# Shaping a nanobody against a DUF721 protein

The target is a DUF721 domain-containing protein from the Patescibacteria group, and the sequence used here may be a single domain of it. The site centres on a helix and the loop that follows.

Target sequence: MRNLSSLLERFAKILNKGSAVKENIAETVFNLAKVNLDPENIYLKNGVLEISASAPAKNEIRLKEEIIKTKLREVYKINISRVLYK

Starting nanobody: QVQLVESGGGLVQAGGSLRLSCAASGSISSFPIMGWYRQAPGKQRELVAAINVFGKIAYADSVKGRFTISRGNAKNTVYLQMNSLSVEDTAVYYCAAGRGFNPDALFLSSRVLYWGQGTQVTVSS

Predicted structure:
Amino acid sequence: MRNLSSLLERFAKILNKGSAVKENIAETVFNLAKVNLDPENIYLKNGVLEISASAPAKNEIRLKEEIIKTKLREVYKINISRVLYK
Amino acid sequence: QVQLVESGGGLVQAGGSLRLSCAASGSISSFPIMGWYRQAPGKQRELVAAINVFGKIAYADSVKGRFTISRGNAKNTVYLQMNSLSVEDTAVYYCAAGRGFNPDALFLSSRVLYWGQGTQVTVSS
Repeated sequence: MRNLSSLLERFAKILNKGSAVKENIAETVFNLAKVNLDPENIYLKNGVLEISASAPAKNEIRLKEEIIKTKLREVYKINISRVLYK
Repeated sequence: QVQLVESGGGLVQAGGSLRLSCAASGSISSFPIMGWYRQAPGKQRELVAAINVFGKIAYADSVKGRFTISRGNAKNTVYLQMNSLSVEDTAVYYCAAGRGFNPDALFLSSRVLYWGQGTQVTVSS
């Protein structure tokens, strides 16, 4: 029925390092700000997080920016020094 | 309070088609990810298909090419179009809503937050 190889292949996709970081950021944003942020519109480089979203979504995220950064550091070890809203 | 309500199950002959629907109601207007699981008698519940709010999709290998998951506009509604049904597709089908945005991650049932009550699909030969 289900084979182990198929399950392991799916785990490999989940554990893709770059994809996993964006997914964790999006999930944290949803949990704390209750907005859906598309992981494909998230960019993180050298501690600078760039977010592209609707104006209302950016406003909600901005209101929760500090707790979002804290949760990302504590749970995922993702360090954000600055957030750019595009 | 979130409720997931499935519909569209029933009895169908092999080779036939069914369309399942799931409507989410409650305080959350949009789940990041929703999907369908199934459980055949004597077997473990398994993911069939998942779709996120942005339209990314994952399918179980056993249903690729035969089943299509889709999501309703602006609603927390998901559909499962099941074509070319066989006896092996007989199961209780459950709607699920989960956390995160990666449909492949929903293959881990620990990511599911809410389950529907299930709808029976029976495929006769």

Residues are numbered sequentially along each chain, without an antibody numbering scheme. All structures and all gains or losses in binding are computed, and none has been checked by experiment.

The target helix presents E23, A26, E27, F30 and N31, and the loop runs from K34 to E40. At the start, the binder's CDR1 meets target F30, its CDR2 lies against the loop, and its CDR3 spans helix and loop while also reaching target R10, F11 and I14. Each round edits the working design, the best so far, and is compared with it.

## The helix face and the patch around target R10

Round 1 makes P32R/F101T, and predicted binding is weaker. Beforehand, P32 in CDR1 rests on target F30, while F101 in CDR3 covers target A26, E27, F30, N36 and P39. The variant cannot be placed reliably. Losing nonpolar surface is a plausible cause, but the two edits cannot be judged separately.

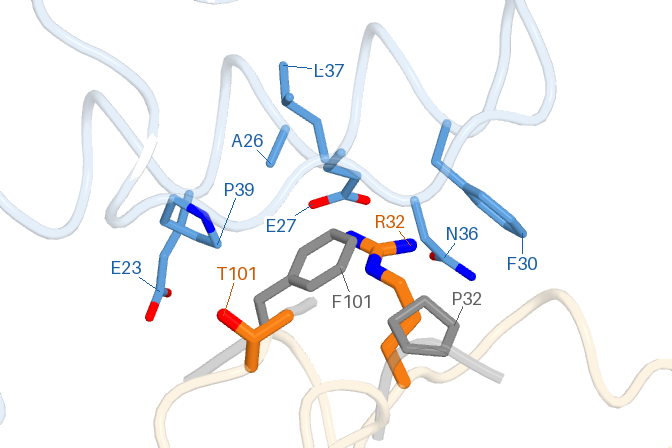
F101T and P32R near target E23, E27, F30, N36 and P39, with old side chains gray, new ones orange and target residues blue. Only one of the repeated predictions is pictured each time, with dashes for its possible hydrogen bonds; the text goes by what most predictions agree on, which may be fewer bonds.

In round 2, G100S leaves computed binding about the same. The CDR3 glycine grazes target E27, and serine finds no lasting partner. Binder I28 and R99 pick up target F30, and R99 hydrogen-bonds to target N31, but the edit is not kept.

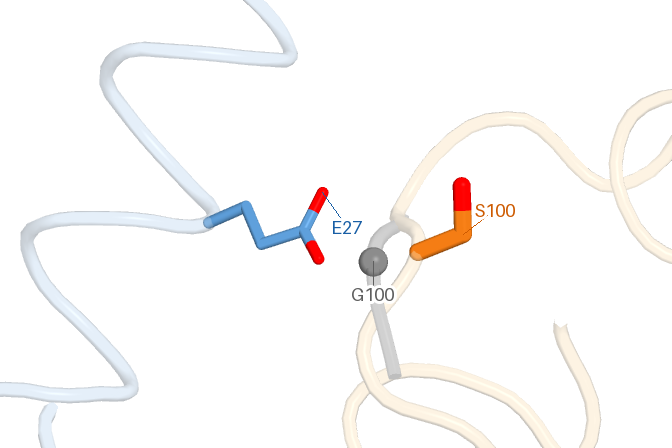
G100S beside target E27.

Round 3 tries P32K, which is predicted to destabilize the complex. No dependable pose emerges, though a flexible, charged lysine is probably a poor substitute for a compact proline ring against target F30.

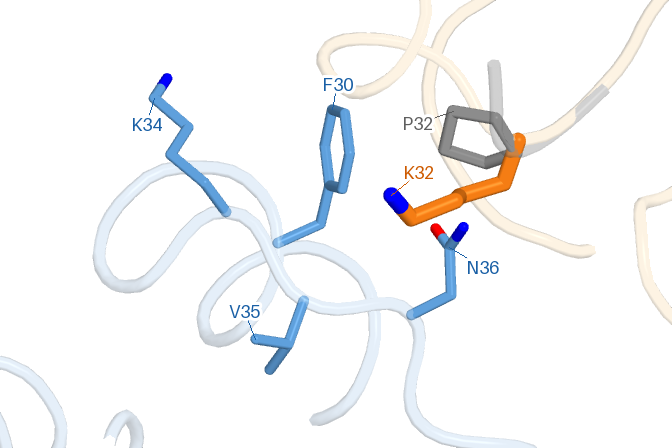
P32K laid onto the earlier design's pose, with target F30, K34, V35 and N36.

With D104A/F107R in round 4, computed binding goes down. Both CDR3 residues had engaged target R10, D104 through a salt bridge and F107 through packing. Removing an acid and adding a base near an arginine may be unfavorable, but the new arrangement is uncertain. The starting sequence remains the working design.

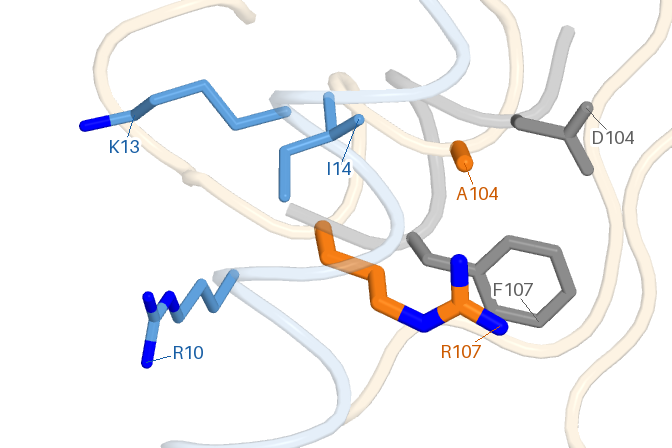
D104A and F107R with target R10, K13 and I14.

## Target E27, F30 and their surroundings

Round 5 introduces R99S/F101V, and the variant is expected to be a stronger binder. In CDR3, R99 only brushed target E27, whereas S99 hydrogen-bonds to it and packs against both E27 and F30. V101 covers less than phenylalanine did, touching target E23 and P39. Binder I28 gains target F30 and K34, while binder K56 loses its salt bridge to target E40 and binder D61 its hydrogen bond to target S6. A short hydroxyl side chain may fit the helix better than a long arginine, although neither edit is isolated. Both are carried forward.

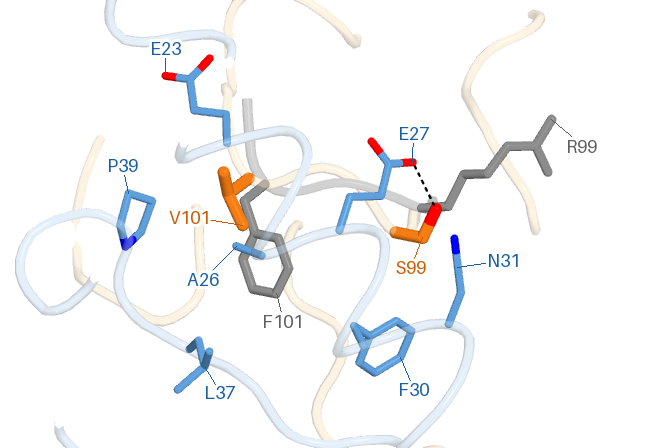
R99S and F101V with target E23, E27, F30, N31 and P39.

I28L, in round 6, scores below the working design. This CDR1 isoleucine touches target F30 and K34, but leucine keeps only K34. Since the two side chains are isomers, the position of the branch appears to matter.

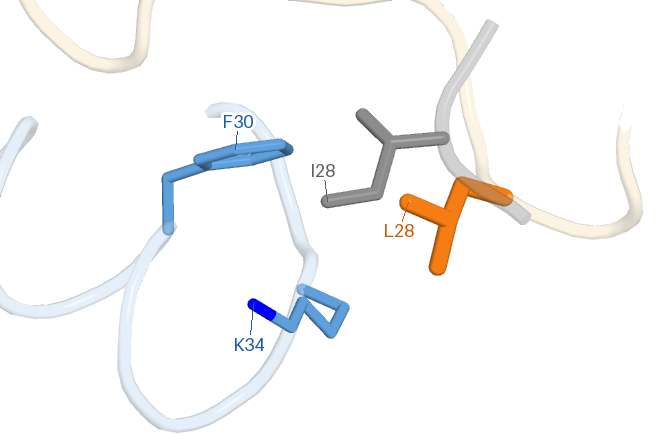
I28L with target F30 and K34.

Round 7 pairs D104A/R111N, and predicted binding weakens. Binder D104 loses its salt bridge to target R10 and its contact with I14, and binder R111 loses its salt bridge to target E27. Neither replacement finds a steady partner. The pose shifts, with binder F107 leaving target R10 and binder V101 gaining target A26. The charge pairs may have helped hold CDR3 in place.

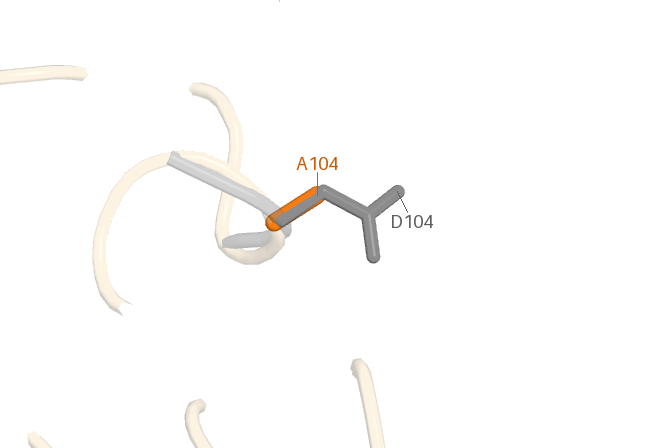
D104A with the old binder laid onto the new pose, and no target residue near enough to draw.

In round 8, P32Y/L108M is predicted to destabilize the complex severely. Binder P32 had packed against target F30 and binder L108 against target F11, and the variant has no trustworthy pose. Tyrosine may be too bulky for the proline's place, though methionine could contribute too.

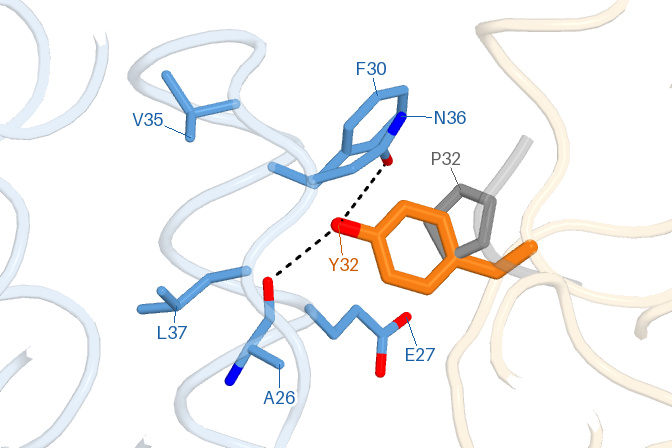
P32Y with target A26, E27, F30, V35, N36 and L37.

Computed binding falls sharply with N102K/A105Y in round 9. In CDR3, N102 lies against target I14 and E23, and A105 just reaches I14. Both replacements are larger, so crowding is possible, but the model is too uncertain to show it.

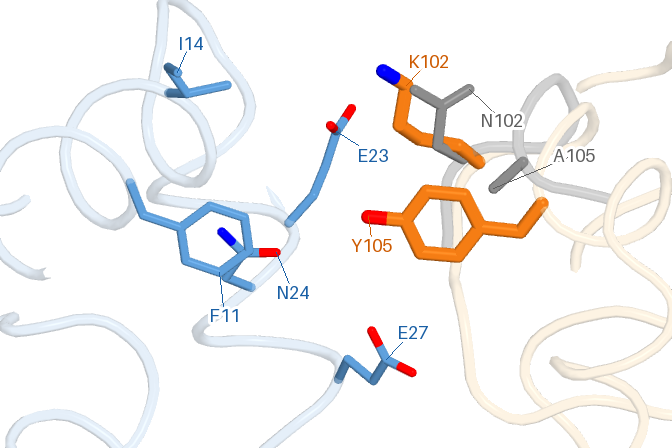
N102K and A105Y with target F11, I14, E23, N24 and E27.

Round 10 makes S99N/F107K, giving what is expected to be a weaker binder. N99 keeps target F30 and hydrogen-bonds to target N31, but gives up serine's bond to E27. K107 loses the phenylalanine's packing against target R2 and R10. The salt bridge from binder D104 to target R10 also goes, although binder V101 gains target A26. Either edit could account for the decline.

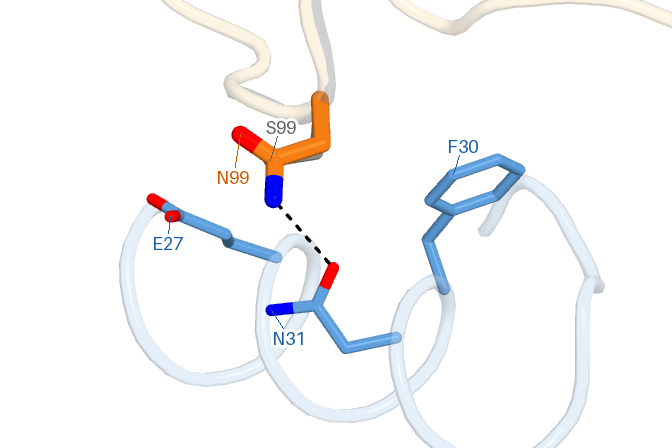
S99N with target E27, F30 and N31.

P32I, in round 11, scores far below the working design. Proline's contact with target F30 gives way to an unresolved pose. Isoleucine is nonpolar, so hydrophobicity alone seems insufficient: the shape of proline, or its restraint on the CDR1 backbone, probably counts.

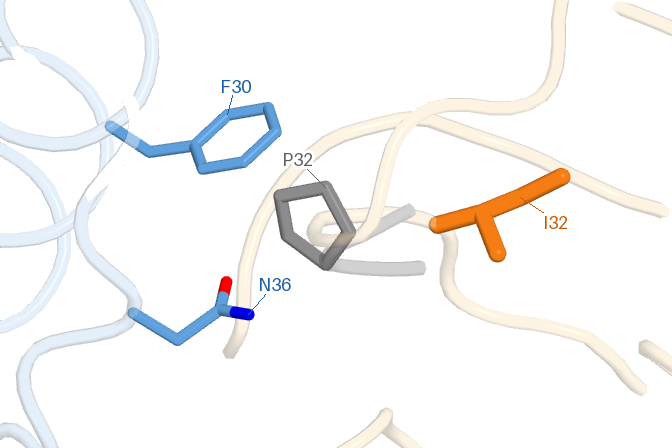
P32I with target F30 and N36.

Round 12 tests N102E, and predicted binding is much weaker. The asparagine sits against target I14 and E23, and the glutamate variant cannot be positioned with confidence. Repulsion from E23 is conceivable, but lysine also fared badly as part of round 9, so excess length or charge of either sign fits the evidence better. The working design still carries only R99S/F101V.

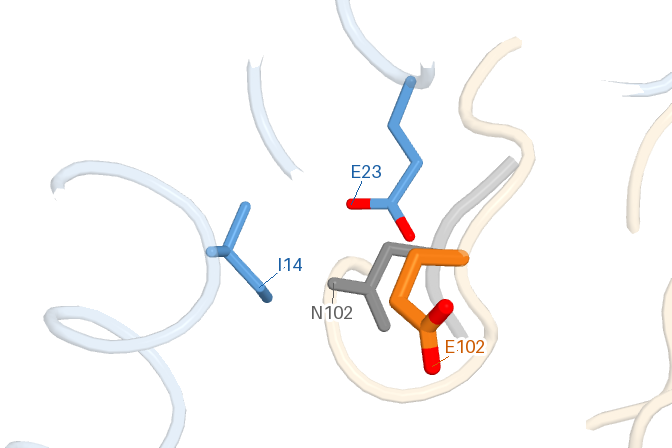
N102E with target I14 and E23.

## Where the helix meets the loop

In round 13, V101Y is predicted to stabilize the complex. Valine touched target E23 and P39, while tyrosine stretches across A26, E27, N36 and P39 and hydrogen-bonds to N36. An aromatic ring with a polar tip seems well suited to this mixed surface. Binder I28 loses target F30 and K34, yet the edit joins the working design.

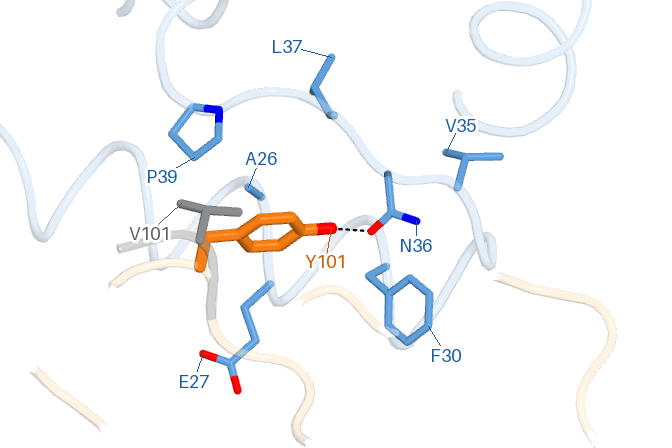
V101Y with target A26, E27, F30, N36 and P39.

Round 14 makes S29F, and computed binding goes up. The CDR1 serine hardly reached target F30 and K34, whereas phenylalanine packs against both, and binder Y101 now touches F30 too. The ring plausibly covers the aromatic side chain and lysine's hydrocarbon stem, the patch that binder I28 had left. S29F is kept.

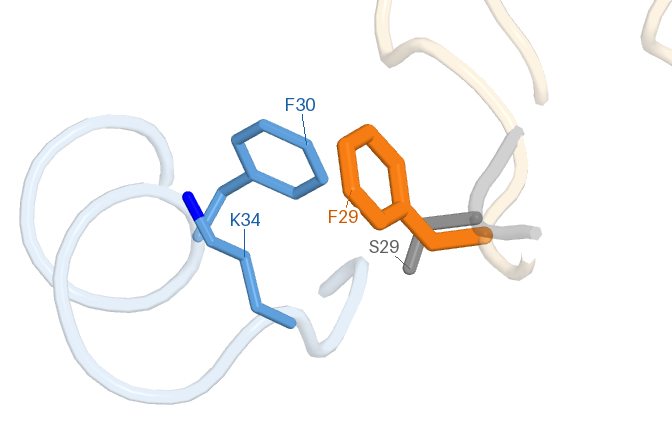
S29F with target F30 and K34.

With S30T in round 15, predicted binding is essentially unchanged. Binder residue 30 hydrogen-bonds to target N36 through the backbone in both versions, which may explain why an extra methyl group matters little. Serine stays.

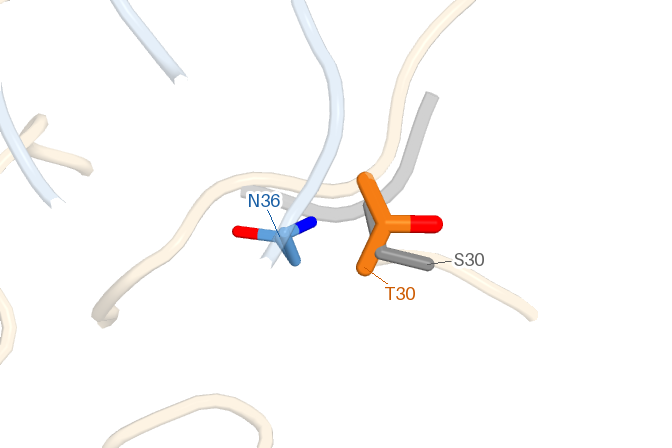
S30T beside target N36, with the old binder laid onto the new pose.

Round 16 applies P32K to the current background, and computed binding drops steeply. Lysine merely skims target E27, F30 and N36, where proline had packed against F30. Binder F29 loses target K34, and binder S30 and V53 both lose target N36. New contacts from binder Y101 to target E23 and E27 do not compensate. These wider losses suggest that proline, which is retained, helps position its neighbors.

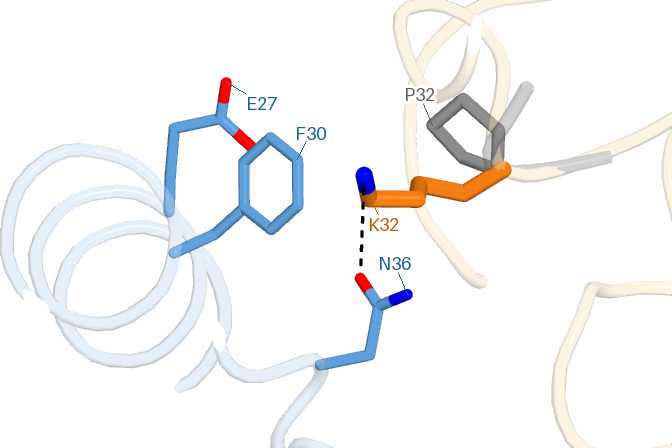
P32K with target E27, F30 and N36, with the old binder laid onto the new pose.

## CDR3 and CDR1 along the helix

G100S/F107R, in round 17, scores above the working design. Binder residue 100 only grazes target E27 before and after, and residue 107 has no persistent target contact in either form, so the contacts do not explain the gain. G100S alone was neutral in round 2, but that different background cannot settle the credit here. Both edits are kept.

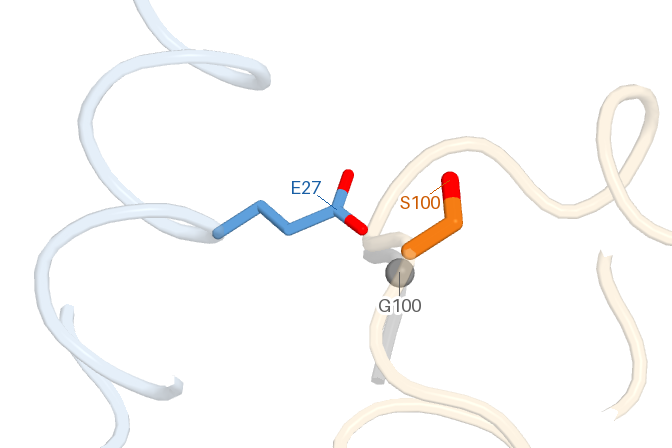
G100S near target E27.

Round 18 makes F29S/Y101T, and predicted binding is weaker. S29 lets go of target F30 and K34. T101 only brushes target E23 and P39, losing tyrosine's broad packing and its hydrogen bond to N36. Binder I28 returns to target F30 and K34, but apparently cannot make up for the missing rings. Neither edit is kept.

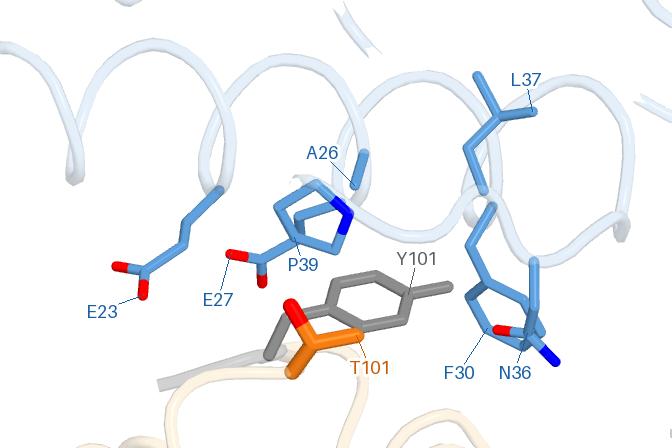
Y101T with target E23, A26, E27, F30, N36 and P39.

## The whole interface

The best design is that of round 17, carrying S29F/R99S/G100S/F101Y/F107R relative to the start. Its predicted binding is far stronger than the starting nanobody's, and its interface is modelled with confidence.

Final sequence: QVQLVESGGGLVQAGGSLRLSCAASGSIFSFPIMGWYRQAPGKQRELVAAINVFGKIAYADSVKGRFTISRGNAKNTVYLQMNSLSVEDTAVYYCAAGSSYNPDALRLSSRVLYWGQGTQVTVSS

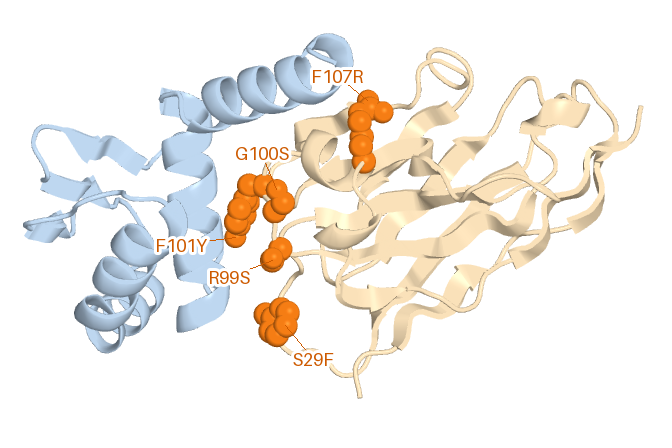
The final complex, with the target pale blue, the binder pale orange and side chains that differ from the start as orange spheres.

The predictions favor a binder that surrounds target F30 and bridges helix and loop. That means phenylalanine at binder position 29 against target F30 and K34, proline at 32 against F30, and tyrosine at 101 reaching from the helix to target N36 and P39. On the acidic part of the helix, they favor a small hydrogen-bonding serine at 99, with binder R111 pairing with target E27 and a neutral N102 beside target E23. Along the target loop, binder V53 and F54 supply packing, binder S30 a backbone hydrogen bond, and binder K56 a salt bridge to E40, although the CDR2 residues were never varied.

The predictions argue against replacing binder P32, placing long charged side chains at 102, shrinking 29 and 101 together, or removing the charges at 104 and 111 together.